Q: What surface of the target, a bacterial DUF985 domain-containing protein, does the binder cover?

A: It covers several strands, their neighboring loops and a short helical segment, where aromatic side chains lie among charged ones.

Q: Here is the target sequence: MMDAEHWKQELGLAPHPEGGWYRRFFASPINVRTEHGSRPTMTAIHYLLEKGQYSAWHRLRSHELWHWHAGGPVLVHCADDSGIATHKLGSQSELTLTIDPNTWFAAEPAPETSYVLVSCTVSPGFDFEDFEWGEPEALMTAFPEDERLIRRLTR

And here is the starting design, a 90-residue minibinder: NEEARKEIRKAVLKLVKSPEVLMDEEILRDSKSSLESIIDKAVARYGKKVGDPGAEKAIEKYLKGNLLIMKHEAEQDKELRKERKKKKNQ

Predicted complex (target, then binder):
Amino acid sequence: MMDAEHWKQELGLAPHPEGGWYRRFFASPINVRTEHGSRPTMTAIHYLLEKGQYSAWHRLRSHELWHWHAGGPVLVHCADDSGIATHKLGSQSELTLTIDPNTWFAAEPAPETSYVLVSCTVSPGFDFEDFEWGEPEALMTAFPEDERLIRRLTR
Amino acid sequence: NEEARKEIRKAVLKLVKSPEVLMDEEILRDSKSSLESIIDKAVARYGKKVGDPGAEKAIEKYLKGNLLIMKHEAEQDKELRKERKKKKNQ
Repeated sequence: MMDAEHWKQELGLAPHPEGGWYRRFFASPINVRTEHGSRPTMTAIHYLLEKGQYSAWHRLRSHELWHWHAGGPVLVHCADDSGIATHKLGSQSELTLTIDPNTWFAAEPAPETSYVLVSCTVSPGFDFEDFEWGEPEALMTAFPEDERLIRRLTR
Repeated sequence: NEEARKEIRKAVLKLVKSPEVLMDEEILRDSKSSLESIIDKAVARYGKKVGDPGAEKAIEKYLKGNLLIMKHEAEQDKELRKERKKKKNQ
């Protein structure tokens, strides 16, 4: 069983200001035109969260796929018109999750997890101009029954 | 809103030189569009609160957070280009 330090070194991960550790390992040299400019067709990162770290509420204009690789389970909370749904990814749960464009989401290790390693694929590829931090008051206005969850995963 | 954008731009320009962000000249040059996007987003979110003493700290935190994401993404792109060159030279 590999620990978190093994993956940080093996995959060359660096601290992410959003939370956790990551490295972009792929950006397609093929571009696609979007209504907001040219983007790589795909980008991908390795992403590692340790106990107490989280990916704070944010959204992108692209699809994002999460692929579980190692460690314990991760919880991914996705907001839609009907509320916030929580998806558990792990060896004995779902292995993958697709997050639709413009979906507010956050992620954290499950309570039993010491670390989790995933990869995240974004298509059309990640561009900072497509990224948006969730604003806690706006999110709580939109999802009033989820105040504690929203506050817990806000930067 | 002209006034708000002006104040937010001033704050961004100060923050990119601050010790907490300290963005190098290459990244600044290559990120002009993203800097304007940060200003646009901040105006949309906080424009009506610019000048309010209670909002100044929140605006600075928002700007700093976005600038750090922009900086780290630019650094990741730079590292990926270096890895591609190594593979081609092998």

How do they meet?

A: The binder's second helix runs along target residues F128 to E135. Its third helix also reaches the target's F128, and covers P17, F126 and the strand from Y22 to A27. All structures and outcomes here are computed, and none rests on an experiment.

Q: The first step is the binder substitution E73R. Keep or toss, on predicted binding?

A: Toss; predicted binding worsens greatly. E73, on the third helix, forms a salt bridge with target R24, hydrogen-bonds to Y22 and rests against F126. With arginine, the binder cannot be placed reliably, plausibly because a positive charge now faces R24.

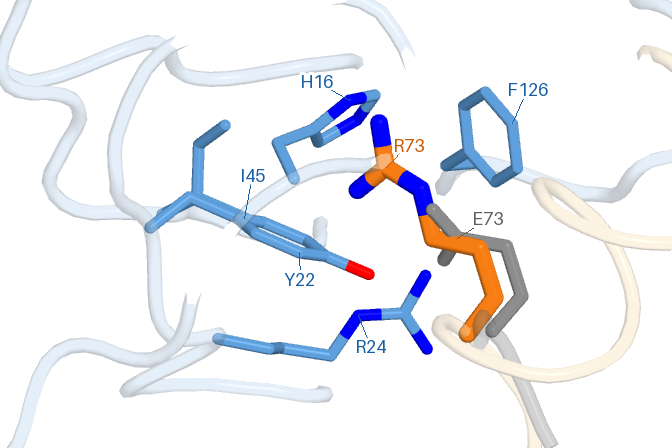
E73R is shown near target Y22, R24 and F126, with the old side chain gray, the new one orange and target residues blue. These views use one predicted model apiece and draw its polar contacts as dashes; only those that persist from model to model count as bonds in the text.

Q: Is R45L expected to enhance or reduce affinity?

A: It is expected to do neither, so R45 stays. This second-helix arginine hydrogen-bonds to the backbone of target W133 and touches E135. Leucine retains only the E135 contact, which suggests the hydrogen bond adds little here.

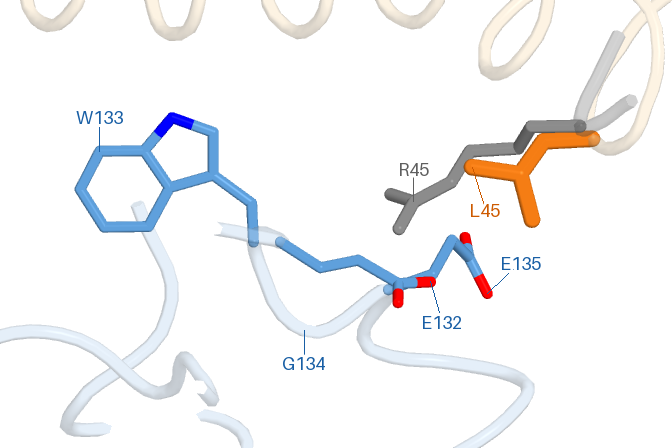
R45L is shown with target E132, W133, G134 and E135.

Q: Is the M70V variant predicted to bind less or more avidly than the running best?

A: More avidly in the prediction, so it becomes the running best. Both side chains lie against target F128 from the third helix. With valine, binder S37 and K41 also meet that ring, and K41 gains a hydrogen bond to the backbone of target E129, while binder S33 and S34 lose theirs to E129. The shorter side chain may let the helices settle more closely around F128.

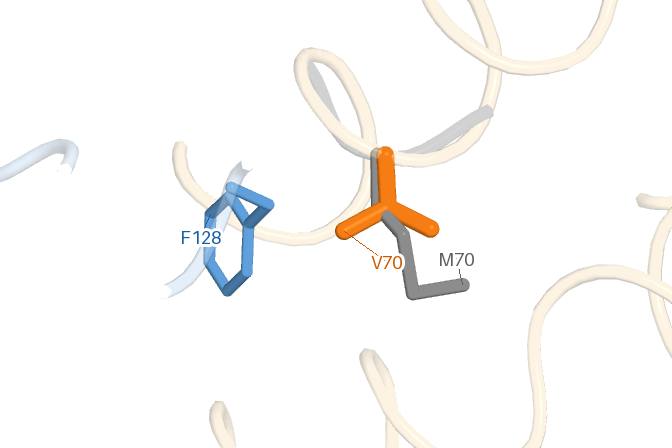
M70V is shown beside target F128.

Q: H72G: keep or toss?

A: Keep; modelled binding improves, and G72 joins V70 in the running best. Histidine leans on target P17, whereas glycine makes a backbone hydrogen bond to target Y22. Removing the side chain may let the third helix approach more closely. That apparently outweighs losing a salt bridge from binder R45 to target E135 and the packing of binder Q76 against target R24.

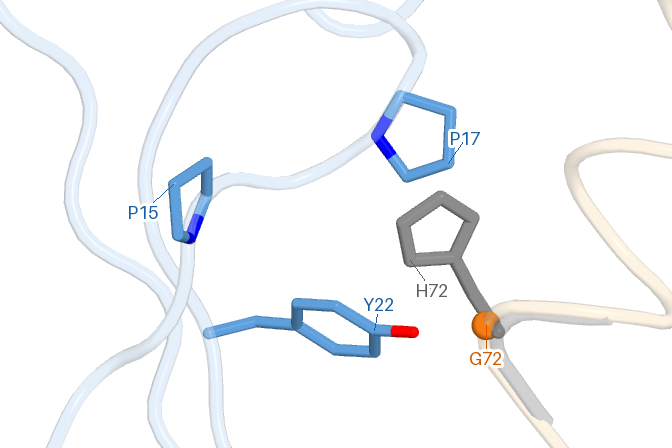
H72G is shown with target P15, P17 and Y22.

Q: Is E73Q expected to be affinity-enhancing or affinity-reducing?

A: It is expected to be reducing, so E73 stays. Glutamine is similar in size and still touches target F126, but the salt bridge to R24 disappears, which points to the charge as important. Target contacts also shift at binder K41 and R45.

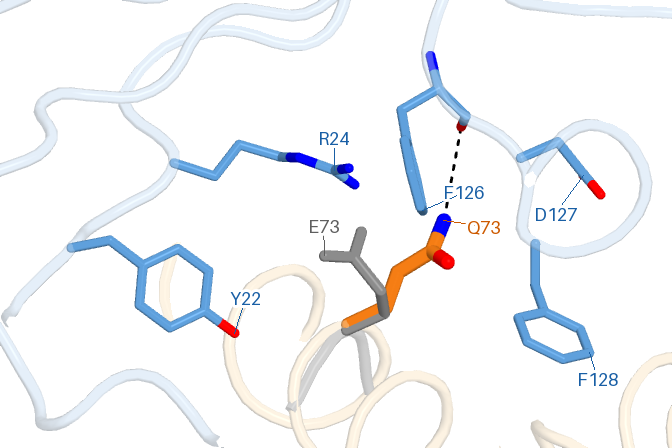
E73Q is shown near target Y22, R24 and F126.

Q: Does the Q76F variant bind less or more avidly than the running best?

A: Far less avidly, by prediction, and it is dropped. Q76, on the third helix, lies against target Y22 and R23 and hydrogen-bonds to the backbone of R24. Phenylalanine touches those residues but cannot make that bond. Other losses include the bonds from binder G72 to target Y22 and binder K61 to target R155, so the ring may displace the helix.

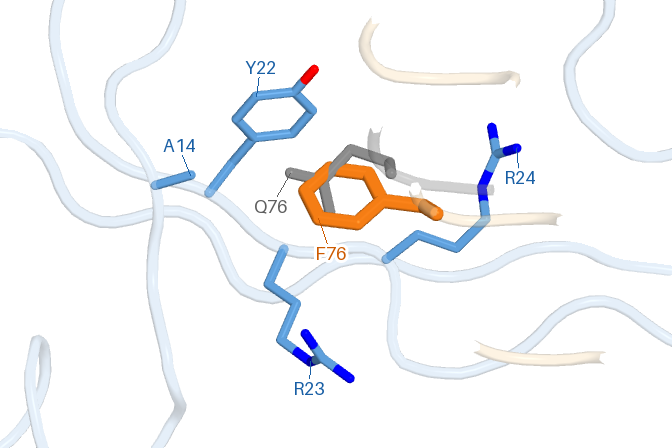
Q76F is shown with target A14, Y22, R23 and R24.

Q: Keep or toss G72N?

A: Toss; computed binding worsens. Asparagine reaches target P17, as histidine does, but gives up the backbone hydrogen bond to Y22. That fits the idea that a side chain here holds the helix away from the target.

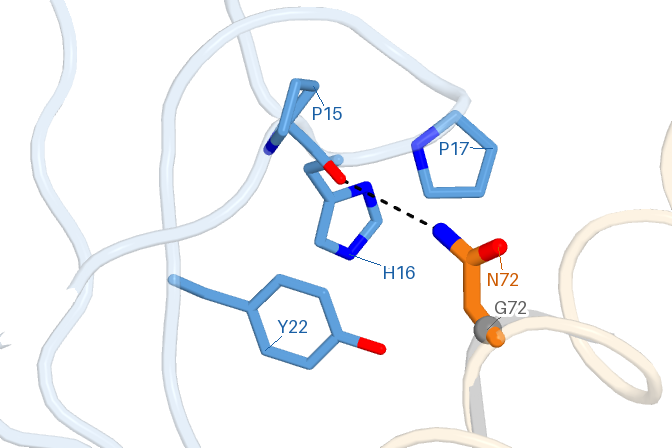
G72N is shown with target P15, H16, P17 and Y22.

Q: Should E83W enhance or reduce affinity?

A: The expectation is a reduction, so E83 stays. In the running best, this glutamate near the end of the third helix forms a salt bridge with target R23. Tryptophan only grazes R23, apparently a poor exchange for the charge pair.

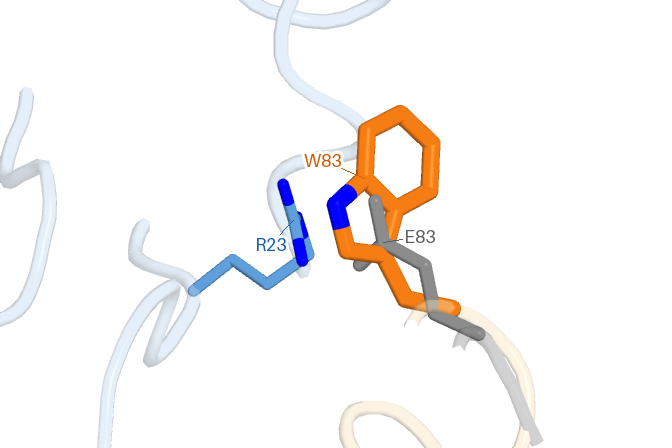
E83W is shown beside target R23.

Q: And E73Y: less or more avid than the running best?

A: Less avid, as modelled, and it is set aside. Tyrosine lies against target Y22, R24 and F126, but the salt bridge to R24 is gone. Among other shifts, binder I69 loses touch with target F131. Broader packing does not seem to replace the negative charge.

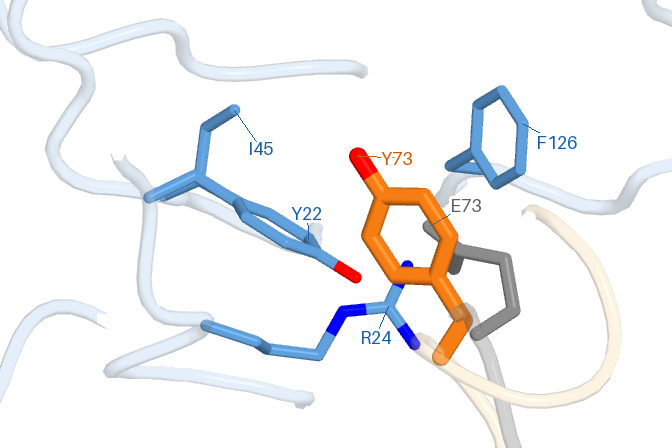
E73Y is shown with target Y22, R24, I45 and F126.

Q: K41H: keep or toss, binding-wise?

A: Toss; predicted binding weakens. From the second helix, lysine stretches across target F128 and hydrogen-bonds to the backbone of E129 and F131. Histidine makes no lasting contact, probably because it lacks the reach. New contacts from binder S37 to target E129 and binder R45 to target E135 appear not to compensate.

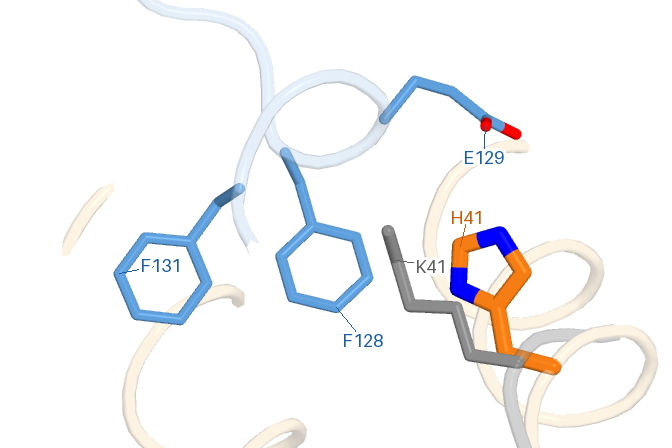
K41H is shown with target F128, E129 and F131.

Q: Is G72Y expected to raise or lower affinity?

A: It is expected to lower it, so glycine stays. Tyrosine rests against target P17 and Y22, but the backbone hydrogen bond to Y22 is lost. As with histidine and asparagine, side-chain contact seems worth less here than a close backbone approach.

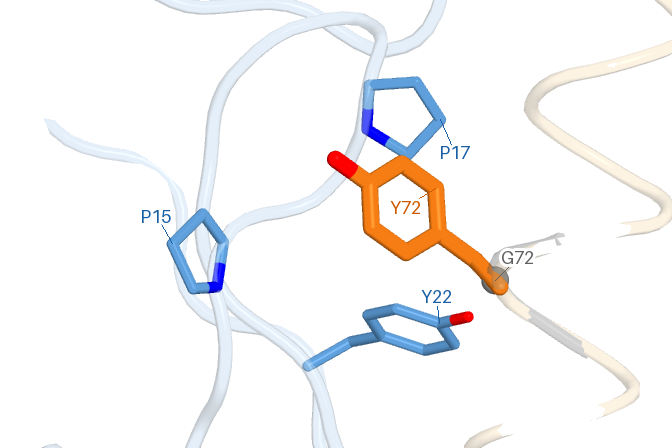
G72Y is shown with target P15, P17 and Y22.

Q: Does the S34F variant bind less or more avidly than the running best?

A: About equally avidly in the prediction, so S34 stays. This second-helix serine only brushes target F128. Phenylalanine spreads over D127, F128 and E129, and binder S37 gains a hydrogen bond to E129. The contacts do not explain why this brings no benefit.

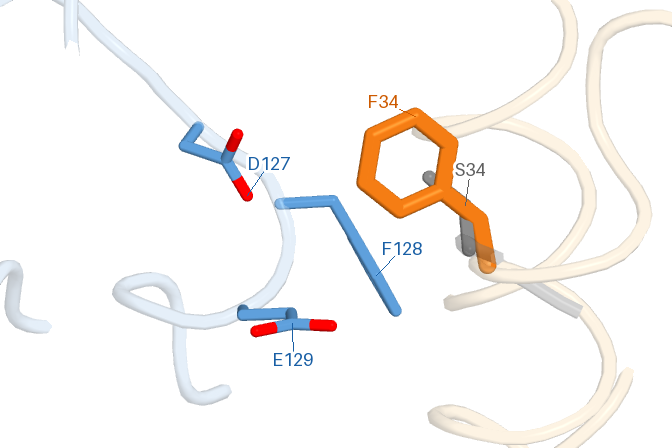
S34F is shown with target D127, F128 and E129.

Q: Is S33K one to keep or toss?

A: Keep; computed binding improves, and K33 joins V70 and G72 in the running best. By this step, S33 on the second helix has no persistent contact with the target. Lysine forms a salt bridge with target E129, and its length and positive charge probably account for the gain.

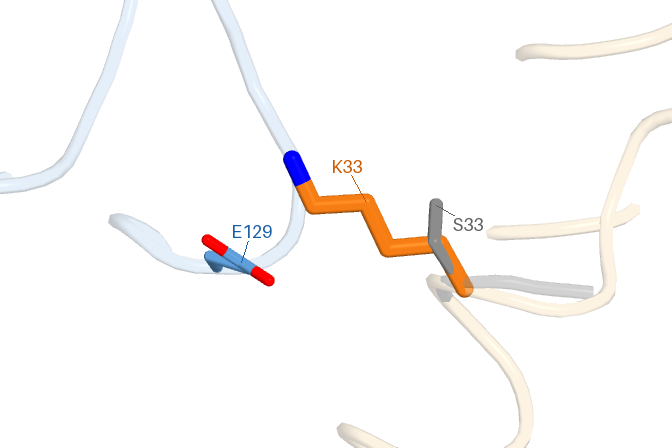
S33K is shown beside target E129.

Q: Is L28I expected to enhance or reduce affinity?

A: Neither is expected, and L28 stays. This second-helix position makes no stable target contact with either side chain, so exchanging similar hydrophobic residues presumably leaves the interface alone.

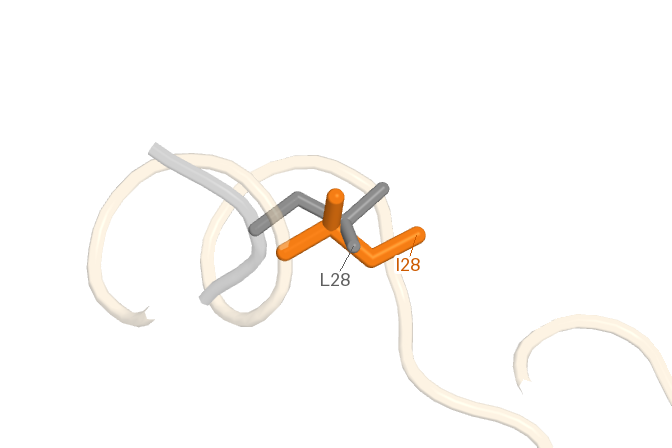
L28I is shown with no target residue close enough to draw.

Q: Is the R84E variant less or more avid than the running best?

A: About equally avid, as predicted, so R84 stays. Arginine, late in the third helix, hydrogen-bonds to the backbone of target A27, while glutamate finds no lasting partner. That bond at the edge of the interface seems dispensable.

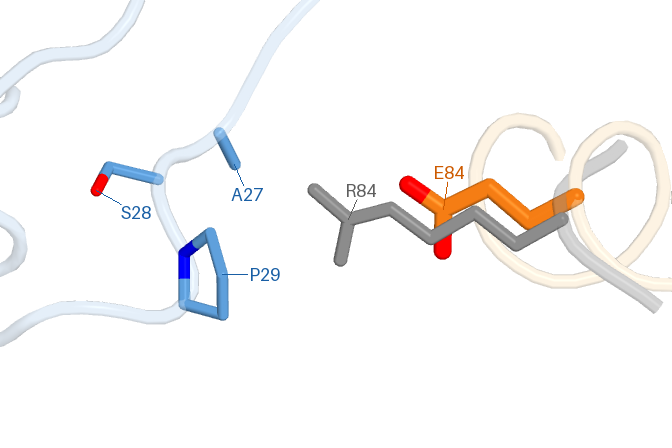
R84E is shown with target A27, S28 and P29.

Q: Which design ranks best overall?

A: The one carrying S33K, M70V and H72G. It is predicted to bind far better than the start, and its interface is modelled with confidence.

Its sequence is: NEEARKEIRKAVLKLVKSPEVLMDEEILRDSKKSLESIIDKAVARYGKKVGDPGAEKAIEKYLKGNLLIVKGEAEQDKELRKERKKKKNQ

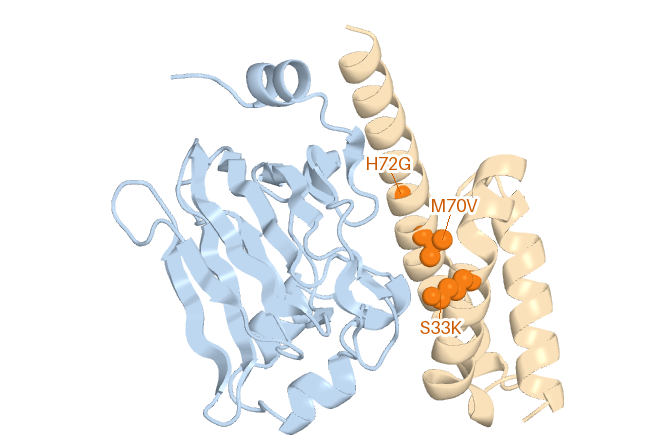
The whole final complex is shown with the target pale blue, the binder pale orange and the substitutions S33K, M70V and H72G marked by orange spheres.

Q: What does this target want from a binder?

A: The predictions favor a snug cradle around target F128, built from binder S37, I38, K41, N66, I69 and V70, with compact valine preferred over methionine at 70. Binder I69 also meets target P17, F131 and W133, and binder L80 covers target R24 to A27, although no step tests either position.

Around that packing, they favor complementary charges: lysine at binder 33 for target E129, and glutamates at binder 73 and 83 for target R24 and R23. They also favor hydrogen bonds involving the backbone, through a long lysine at binder 41, glutamine at 76 and glycine at 72.

On the binder, they argue most strongly against arginine at 73 and phenylalanine at 76, and also against neutral residues at 73, histidine at 41, tryptophan at 83 and the larger residues tried at 72. Positions 28, 34, 45 and 84 tolerate the substitutions tried. Wherever an aromatic ring displaces a salt bridge or hydrogen bond in this series, the predictions favor keeping the polar interaction.